The target is a PE domain-containing protein from Actinomycetes.

Target sequence: MPTFEDPAADADEVQTALRALAHATRSIDDPREIYSVLGSLTAALASMSQSLHQIATFHDDGPRKSEWMPEASAKARSASYRVSWDLHRAGEMLRQVGETVANAHVAEAMLAYHREFPEHSRSTTPAADHRIGL

Starting minibinder sequence: PNLSGITREELIIILKGEDFKDPALRRQFMKDGFPGLTIEEIDAYLAKIDAGEFTEEDLAEIKKFAAQ

The two are predicted to dock like this:
Amino acid sequence: MPTFEDPAADADEVQTALRALAHATRSIDDPREIYSVLGSLTAALASMSQSLHQIATFHDDGPRKSEWMPEASAKARSASYRVSWDLHRAGEMLRQVGETVANAHVAEAMLAYHREFPEHSRSTTPAADHRIGL
Amino acid sequence: PNLSGITREELIIILKGEDFKDPALRRQFMKDGFPGLTIEEIDAYLAKIDAGEFTEEDLAEIKKFAAQ
Repeated sequence: MPTFEDPAADADEVQTALRALAHATRSIDDPREIYSVLGSLTAALASMSQSLHQIATFHDDGPRKSEWMPEASAKARSASYRVSWDLHRAGEMLRQVGETVANAHVAEAMLAYHREFPEHSRSTTPAADHRIGL
Repeated sequence: PNLSGITREELIIILKGEDFKDPALRRQFMKDGFPGLTIEEIDAYLAKIDAGEFTEEDLAEIKKFAAQ
């Protein structure tokens, strides 16, 4: 259950959900689910990028950072700027990943999935759907 | 990152850290923090830092190019 108030708990839920998604996508039985999955992942990547930038921004916020680390050494303050740099870069990388997934999502919207099930002629083998992959 | 509040000591500690032996990462850090600087200017300031010649006046100058 997302809390919207407890970032550590919400991050734990993200980790669990991503592990489940990685498992669920190993064998997609109904390709019509792909459009929804890509749409949800596009939004998730944007939210993750935003979250990383927001965390990085705490490390840019001198007054607020000083309230929590009032006697921080020069090394600790340097580490804080390094965290900000890494997380802003990671957020930008995720934004670009999100654009790529969004392009795939748009292309996926152009597909029409239809499996022919004539009652008279298709009894010998259920057609194996092609799998998305290499 | 917003480096407008960074001190001279903090910047030197970061740029002389073991993670920044790679010149491309050093340049990237400087470009991200001070996007108005050219690569040539960045290299010149990095050389001053490595030579121990980077001054408070140098810091004040590059802060004019800090991201907001």

All structures and outcomes described here are computed predictions, and none has been measured.

The first mutant changes binder leucine 3 to phenylalanine, glutamate 10 to aspartate and aspartate 19 to glutamate. Leu3, in the opening loop, rests against target Tyr81. Glu10, in helix 1, forms a salt bridge with target Arg77 and a backbone hydrogen bond with target Ser78, and Asp19, in the following loop, pairs with target Arg82.

The result is a large predicted gain, and this mutant becomes the reference, the best design so far, on which new changes are made and judged. Phe3 still meets target Tyr81 and both salt bridges survive, though the Ser78 bond is lost. Binder Asn2 adds a hydrogen bond to the backbone of target Asp60, and binder Ile14 now touches target Arg82. An aromatic ring may suit the tyrosine, and the resized acids may fit their arginines better, but the effects cannot be separated.

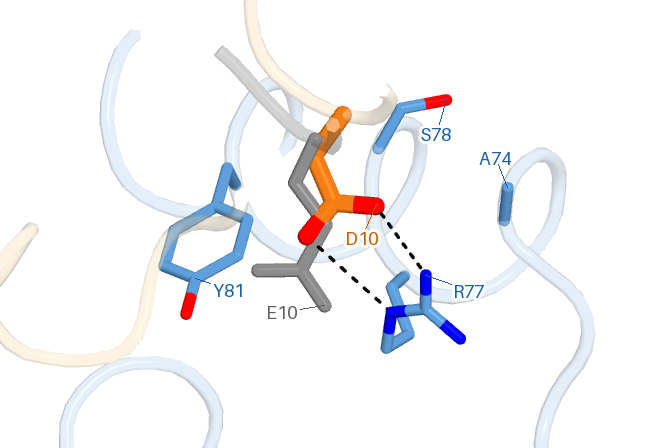
Glutamate 10 to aspartate near target Arg77, Ser78 and Tyr81, with the old side chain in gray, the new one in orange and target residues in blue. The close-ups each come from a single predicted structure, whose polar contacts are dashed; a bond that most other predictions lack is treated as absent in the text.

The next mutant changes glycine 5 to asparagine, glutamate 18 to aspartate and glutamate 56 to aspartate. Gly5 has a backbone hydrogen bond with target Tyr81, while Glu18 in a loop and Glu56 in helix 4 have no lasting target contact. It ranks about level with the reference, which is kept. Asn5 makes the same bond, as a main-chain interaction often allows, and both shortened acids stay off the target.

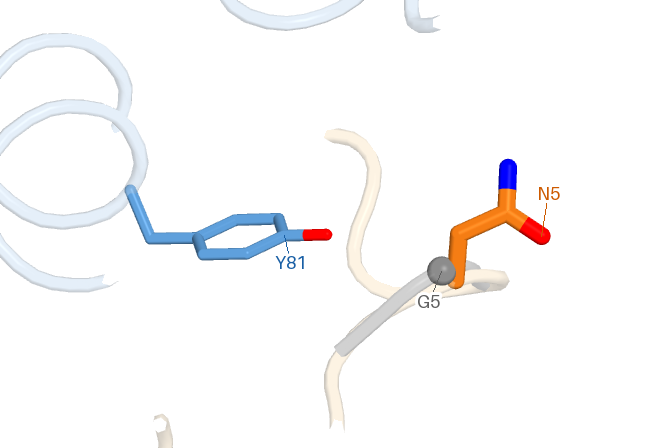
Glycine 5 to asparagine beside target Tyr81.

Now glutamate 19 goes to alanine and aspartate 32 to phenylalanine. Glu19 pairs with target Arg82, and Asp32, in helix 2, lies against target Trp85 and hydrogen bonds to it. The mutant is predicted to bind far worse. It cannot be placed reliably on the target, so its contacts are unknown. Alanine cannot form a salt bridge and phenylalanine lacks the oxygens that accept a hydrogen bond, so either change could be responsible.

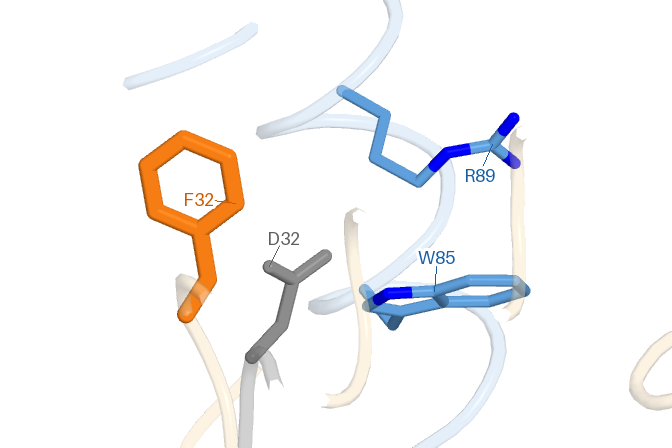
Aspartate 32 to phenylalanine, overlaid on the reference pose near target Trp85 and Arg89.

Another mutant combines aspartate 10 to tyrosine with glutamine 28 to valine. Asp10 holds the salt bridge to target Arg77, and Gln28, in helix 2, touches target Trp85. A large predicted loss follows, with no dependable model of the complex. Tyrosine puts a bulky neutral ring where a small acid met the arginine, and valine, branched close to the backbone, is a poorer helix former than glutamine. Both may contribute.

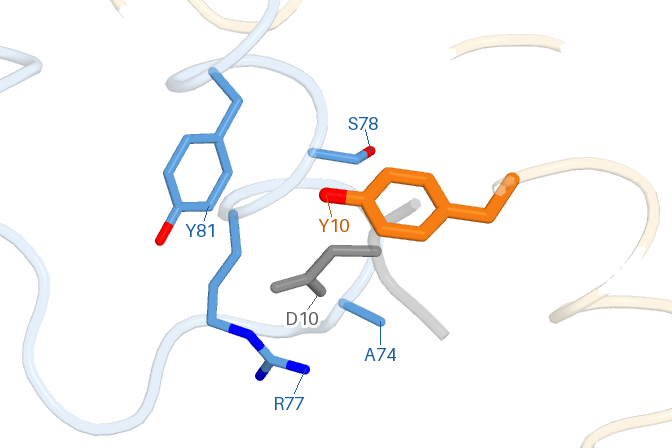
Aspartate 10 to tyrosine, overlaid on the reference pose near target Arg77, Ser78 and Tyr81.

Consider glutamate 19 to aspartate together with glutamine 28 to glutamate. The old residues contact target Arg82 and Trp85, respectively. This mutant ranks far lower, and its position on the target is uncertain. The shorter acid may reach the arginine less well, or a new charge beside the tryptophan may be unfavorable. Chemically conservative changes can still be costly at an interface.

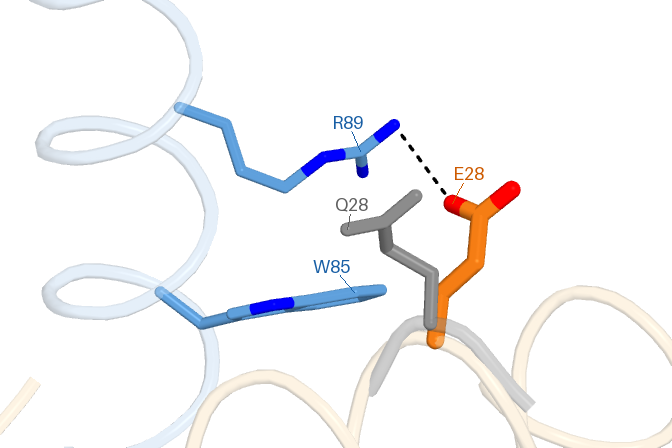
Glutamine 28 to glutamate near target Trp85 and Arg89.

The next changes are phenylalanine 3 to tyrosine and phenylalanine 29 to isoleucine. Phe3 lies against target Tyr81, and Phe29, in helix 2, against target Trp85. Together they are predicted to impair binding greatly, and no trustworthy arrangement emerges. The added hydroxyl may lack a partner, while isoleucine cannot offer the tryptophan a flat aromatic surface.

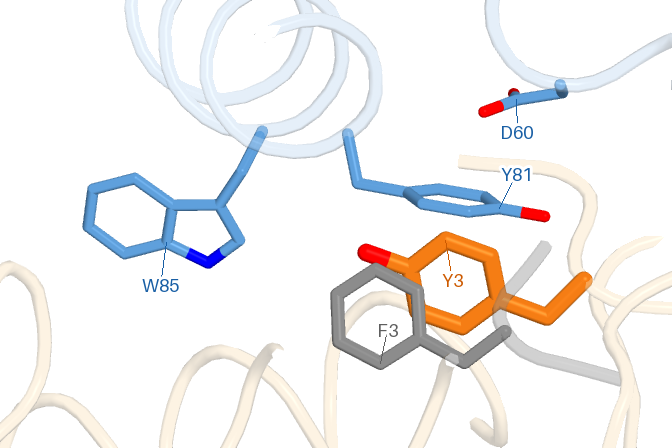
Phenylalanine 3 to tyrosine with target Asp60, Tyr81 and Trp85.

Glutamate 9 to histidine is then paired with phenylalanine 29 to leucine. Glu9, in helix 1, touches target Ala74, and Phe29 touches target Trp85. The mutant is predicted to bind worse. Both new residues keep those partners, and binder Leu25 also settles against Trp85, so the contacts alone do not explain the loss. Leucine may match the tryptophan less well than a ring does, or the charge at position 9 may matter.

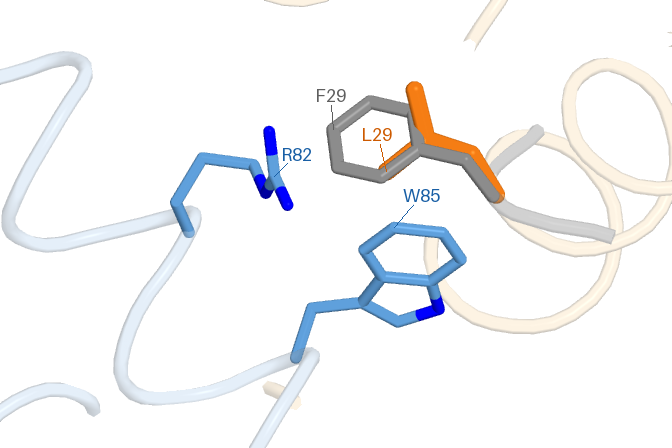
Phenylalanine 29 to leucine near target Arg82 and Trp85.

The following mutant changes phenylalanine 3 to leucine, phenylalanine 29 to isoleucine and aspartate 32 to serine. Phe3 contacts target Tyr81, while Phe29 and Asp32 share target Trp85. It ranks far below the reference, with no reliable bound structure. Two rings and an acid disappear at once, plausibly weakening the hold on both target aromatics.

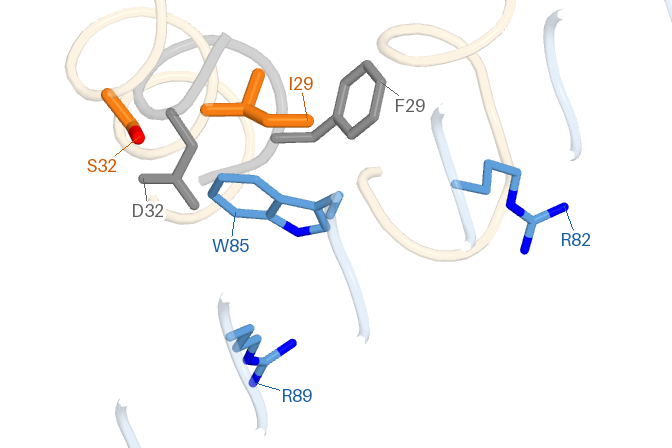
Phenylalanine 29 to isoleucine and aspartate 32 to serine, with target Arg82, Trp85 and Arg89.

Next, proline 1 goes to phenylalanine and phenylalanine 29 to aspartate. Pro1 sits against target Trp85 and His88, and Phe29 meets the same tryptophan. The predicted loss is large, and the new contacts cannot be established. A small charged group is probably a poor substitute for a hydrophobic ring, and the chain's tip may also miss the compact, rigid proline.

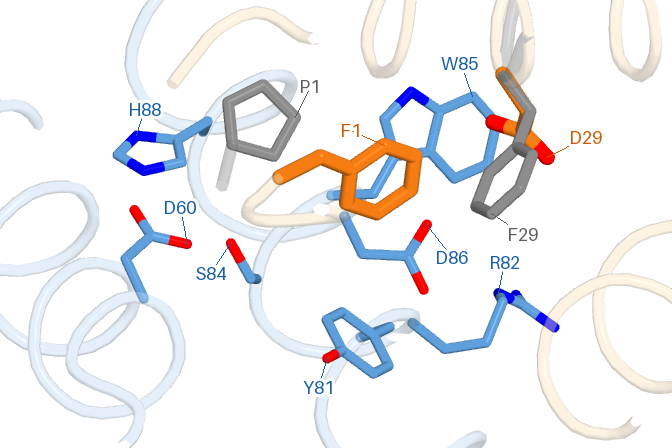
Proline 1 to phenylalanine and phenylalanine 29 to aspartate, overlaid on the reference pose around target Ser84, Trp85 and His88.

Three changes now fall in the opening loop: phenylalanine 3 to isoleucine, glycine 5 to leucine and isoleucine 6 to glycine. All the old residues engage target Tyr81, Phe3 by packing, Gly5 by a backbone hydrogen bond and Ile6 in both ways. The mutant is predicted to bind far worse and has no clear placement. Removing the ring and the Ile6 side chain may strip packing from the tyrosine, and glycine at position 6 may loosen the loop.

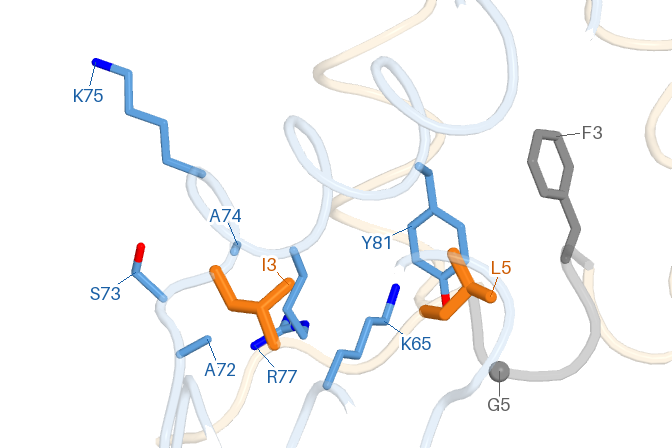
Glycine 5 to leucine and phenylalanine 3 to isoleucine, overlaid on the reference pose near target Ala74, Arg77 and Tyr81.

In helix 2, phenylalanine 29 goes to tyrosine and aspartate 32 to isoleucine. Both old residues touch target Trp85, and Asp32 hydrogen bonds to it. This pair ranks far lower, leaving the complex uncertain. Isoleucine has no side-chain hydrogen bond acceptor, and the tyrosine hydroxyl may be hard to accommodate, so either is a possible cause.

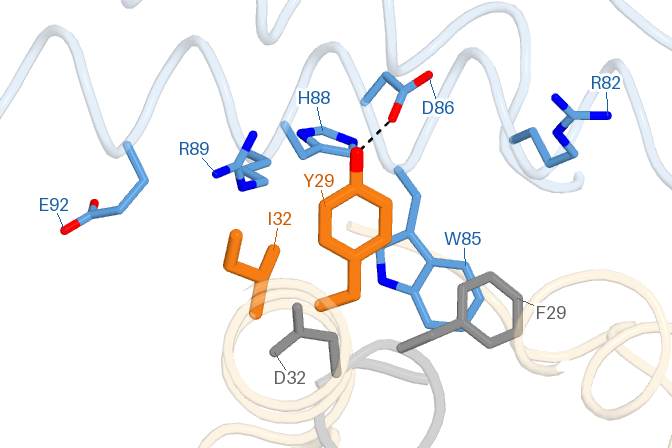
Phenylalanine 29 to tyrosine and aspartate 32 to isoleucine near target Arg82, Trp85, His88 and Arg89.

Take proline 1 to methionine with phenylalanine 3 to leucine. Pro1 contacts target Trp85 and His88, and Phe3 contacts target Tyr81. The outcome is a large predicted loss, without a dependable pose. Leu3 undoes one of the first mutant's changes, which is consistent with a useful ring there, but a flexible methionine in place of proline could also account for it.

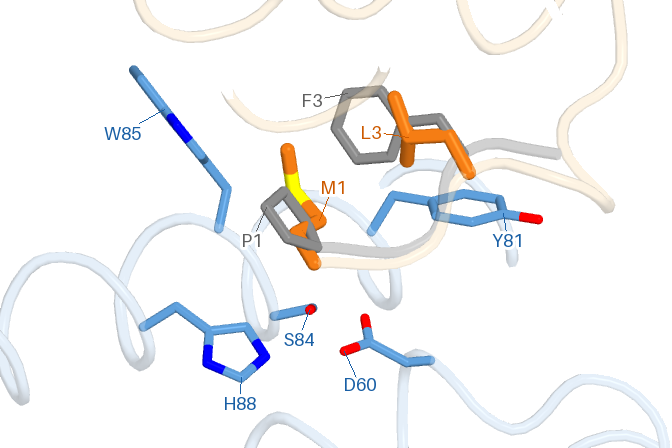
Proline 1 to methionine and phenylalanine 3 to leucine near target Tyr81, Trp85 and His88.

The next mutant changes glycine 5 to asparagine and glycine 17 to glutamate. Gly5 has its backbone hydrogen bond with target Tyr81, and Gly17, in the loop after helix 1, has no stable target contact. It is predicted to bind far better and becomes the reference, carrying both changes forward.

Asn5 keeps the backbone bond, Glu17 forms a new salt bridge with target Arg82, and binder Pro1 picks up target Ser84. Since Asn5 appeared earlier in a mutant with no clear effect, Glu17 is the likelier source of the gain. Arginine's broad charged group can engage more than one carboxylate, here those of binder Glu17 and Glu19.

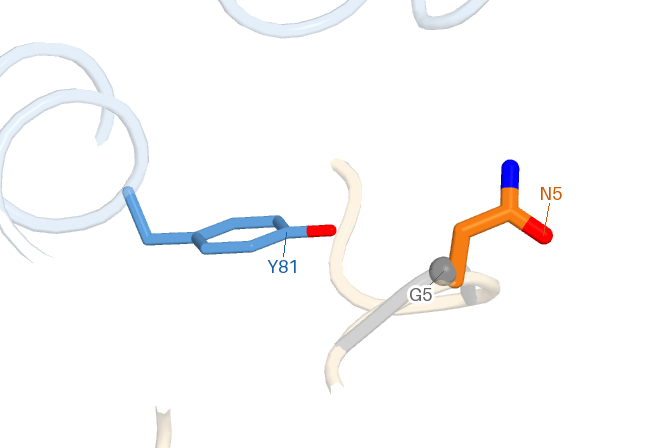
Glycine 5 to asparagine next to target Tyr81.

On this reference, glutamate 9 goes to glutamine, glutamate 19 to aspartate and phenylalanine 29 to alanine. Their target partners are Ala74, Arg82 and Trp85, in that order. The mutant ranks far lower and cannot be positioned with confidence. Alanine removes most of the side chain that met the tryptophan, and the shorter acid at 19 or the lost charge at 9 may add to the cost.

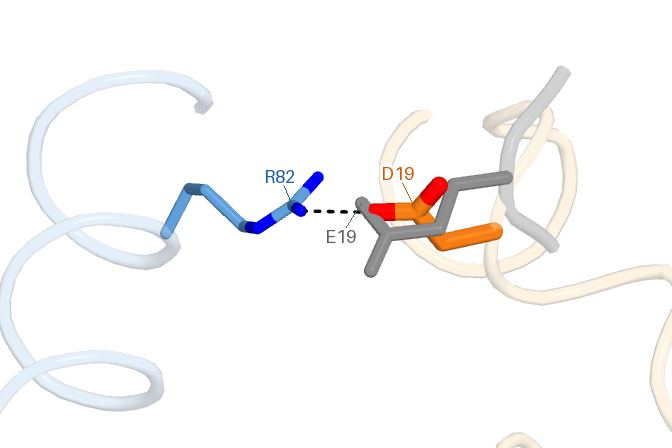
Glutamate 19 to aspartate beside target Arg82.

Then come lysine 16 to asparagine, at the end of helix 1, glutamate 18 to aspartate and glutamate 56 to aspartate. None of the old residues touches the target consistently. Predicted binding is essentially unchanged, and the reference stays. The new side chains also remain off the interface, and an added contact between binder Asp10 and target Ser78 brings no evident benefit.

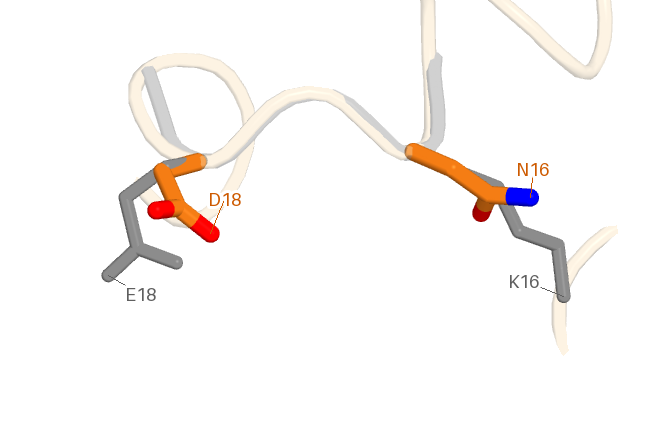
Lysine 16 to asparagine and glutamate 18 to aspartate, with no target residue near enough to draw.

Arginine 8 to alanine, in helix 1, is combined with glutamate 61 to alanine, in helix 4. Neither old residue has a steady partner on the target. The mutant ranks about the same and is not kept. The alanines make no lasting target contacts, though binder Glu9 gains a salt bridge with target Arg77. An extra salt bridge in a model does not guarantee a predicted gain.

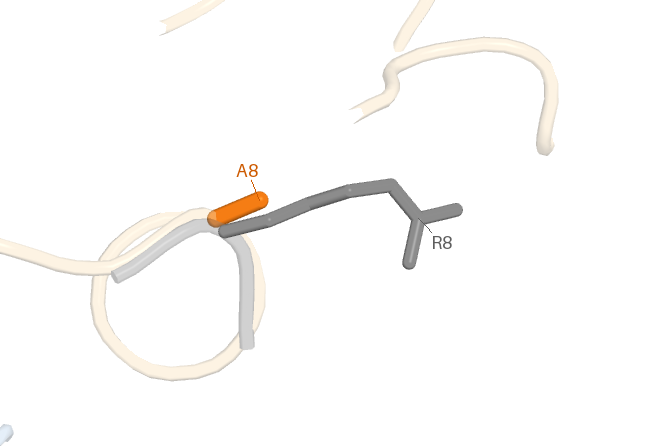
Arginine 8 to alanine, with no target residue close enough to show.

Glutamate 18 to aspartate and glutamate 56 to aspartate, both at positions without persistent target contact, now appear by themselves. There is no clear predicted gain or loss, so the reference stands. Neither aspartate engages the target. Binder Asp10 and Leu25 pick up target Ser78 and Trp85, respectively, while binder Ile14 loses target Arg82. The pair's neutrality suggests that it was not masking a benefit of Asn5 earlier, which strengthens the case for Glu17.

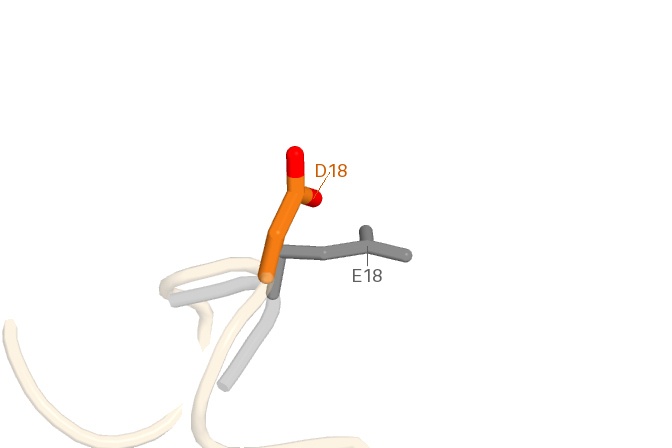
Glutamate 18 to aspartate, with no target residue within drawing range.

Another mutant changes asparagine 2 to glutamine and phenylalanine 29 to tryptophan. Asn2 nestles against target Asp60, with hydrogen bonds involving the backbone, and Phe29 rests on target Trp85. The changes are predicted to impair binding severely, and no reliable complex results. Both keep their chemistry but grow, so glutamine may upset the hydrogen bond geometry, or tryptophan may crowd the interface.

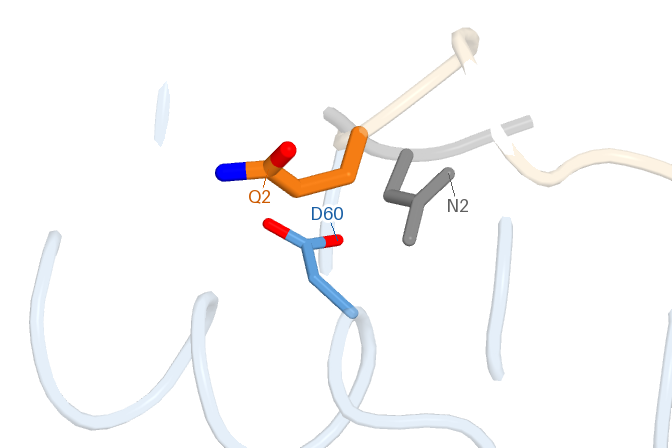
Asparagine 2 to glutamine beside target Asp60.

Now asparagine 2 goes to leucine, glutamate 19 to tyrosine and phenylalanine 29 to tryptophan. The old residues engage target Asp60, Arg82 and Trp85, respectively. This mutant is predicted to bind far worse, and its contacts remain unresolved. Lost side-chain hydrogen bonding, a lost charge and an oversized ring are all plausible causes.

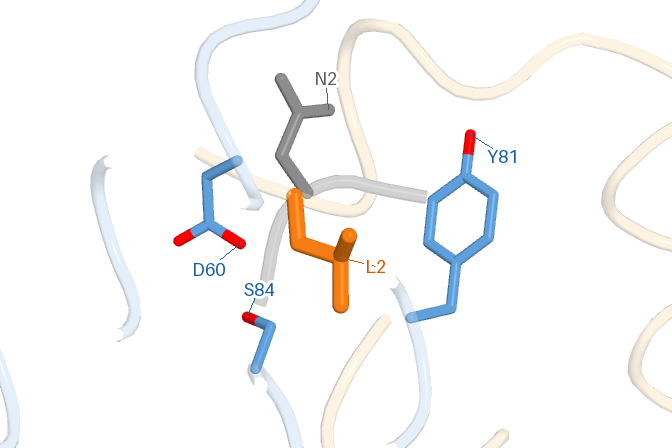
Asparagine 2 to leucine near target Asp60, Tyr81 and Ser84.

The best design overall is the reference that introduced Glu17, and it ranks far higher than the start. It carries leucine 3 to phenylalanine, glycine 5 to asparagine, glutamate 10 to aspartate, glycine 17 to glutamate and aspartate 19 to glutamate, and its interface is predicted with confidence.

Final sequence: PNFSNITREDLIIILKEEEFKDPALRRQFMKDGFPGLTIEEIDAYLAKIDAGEFTEEDLAEIKKFAAQ

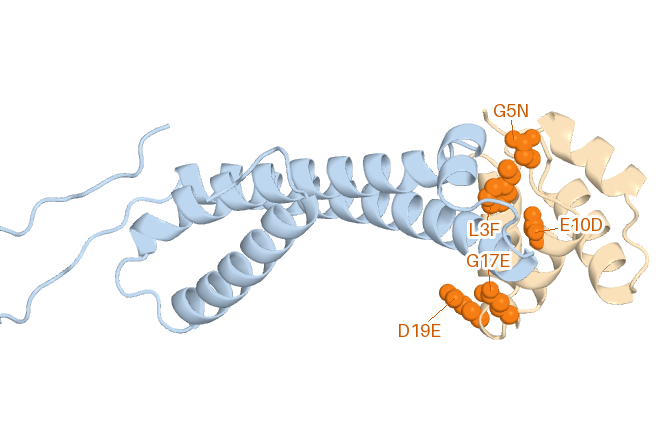
The whole final complex, with the target in pale blue, the binder in pale orange and side chains that differ from the start as orange spheres.

The predictions favor a binder that offers acids to this target's arginines and close packing to its aromatics. The best-supported choice is glutamate at binder position 17, joining Glu19 at target Arg82, while binder Asp10 pairs with target Arg77. Around target Tyr81, the favored loop supplies the ring of Phe3, the hydrophobic Ile6 and backbone hydrogen bonds, with either glycine or asparagine at position 5. Target Trp85 is met by binder Pro1, Phe29 and the hydrogen-bonding Asp32, and target Asp60 by the short amide of Asn2. Binder Ile13, Ile14 and Phe20 add nonpolar contacts but were never varied.

The predictions disfavor removing the acids at 10, 19 or 32, shortening Glu19, and replacing Pro1, Asn2, Phe3 or Phe29. Every mutant that alters Phe29 ranks lower, whether the substitute is smaller, larger or more polar. These changes always came with others, so each single preference is an inference. Changes tried off the interface, at binder positions 8, 16, 18, 56 and 61, leave predicted binding about where it was.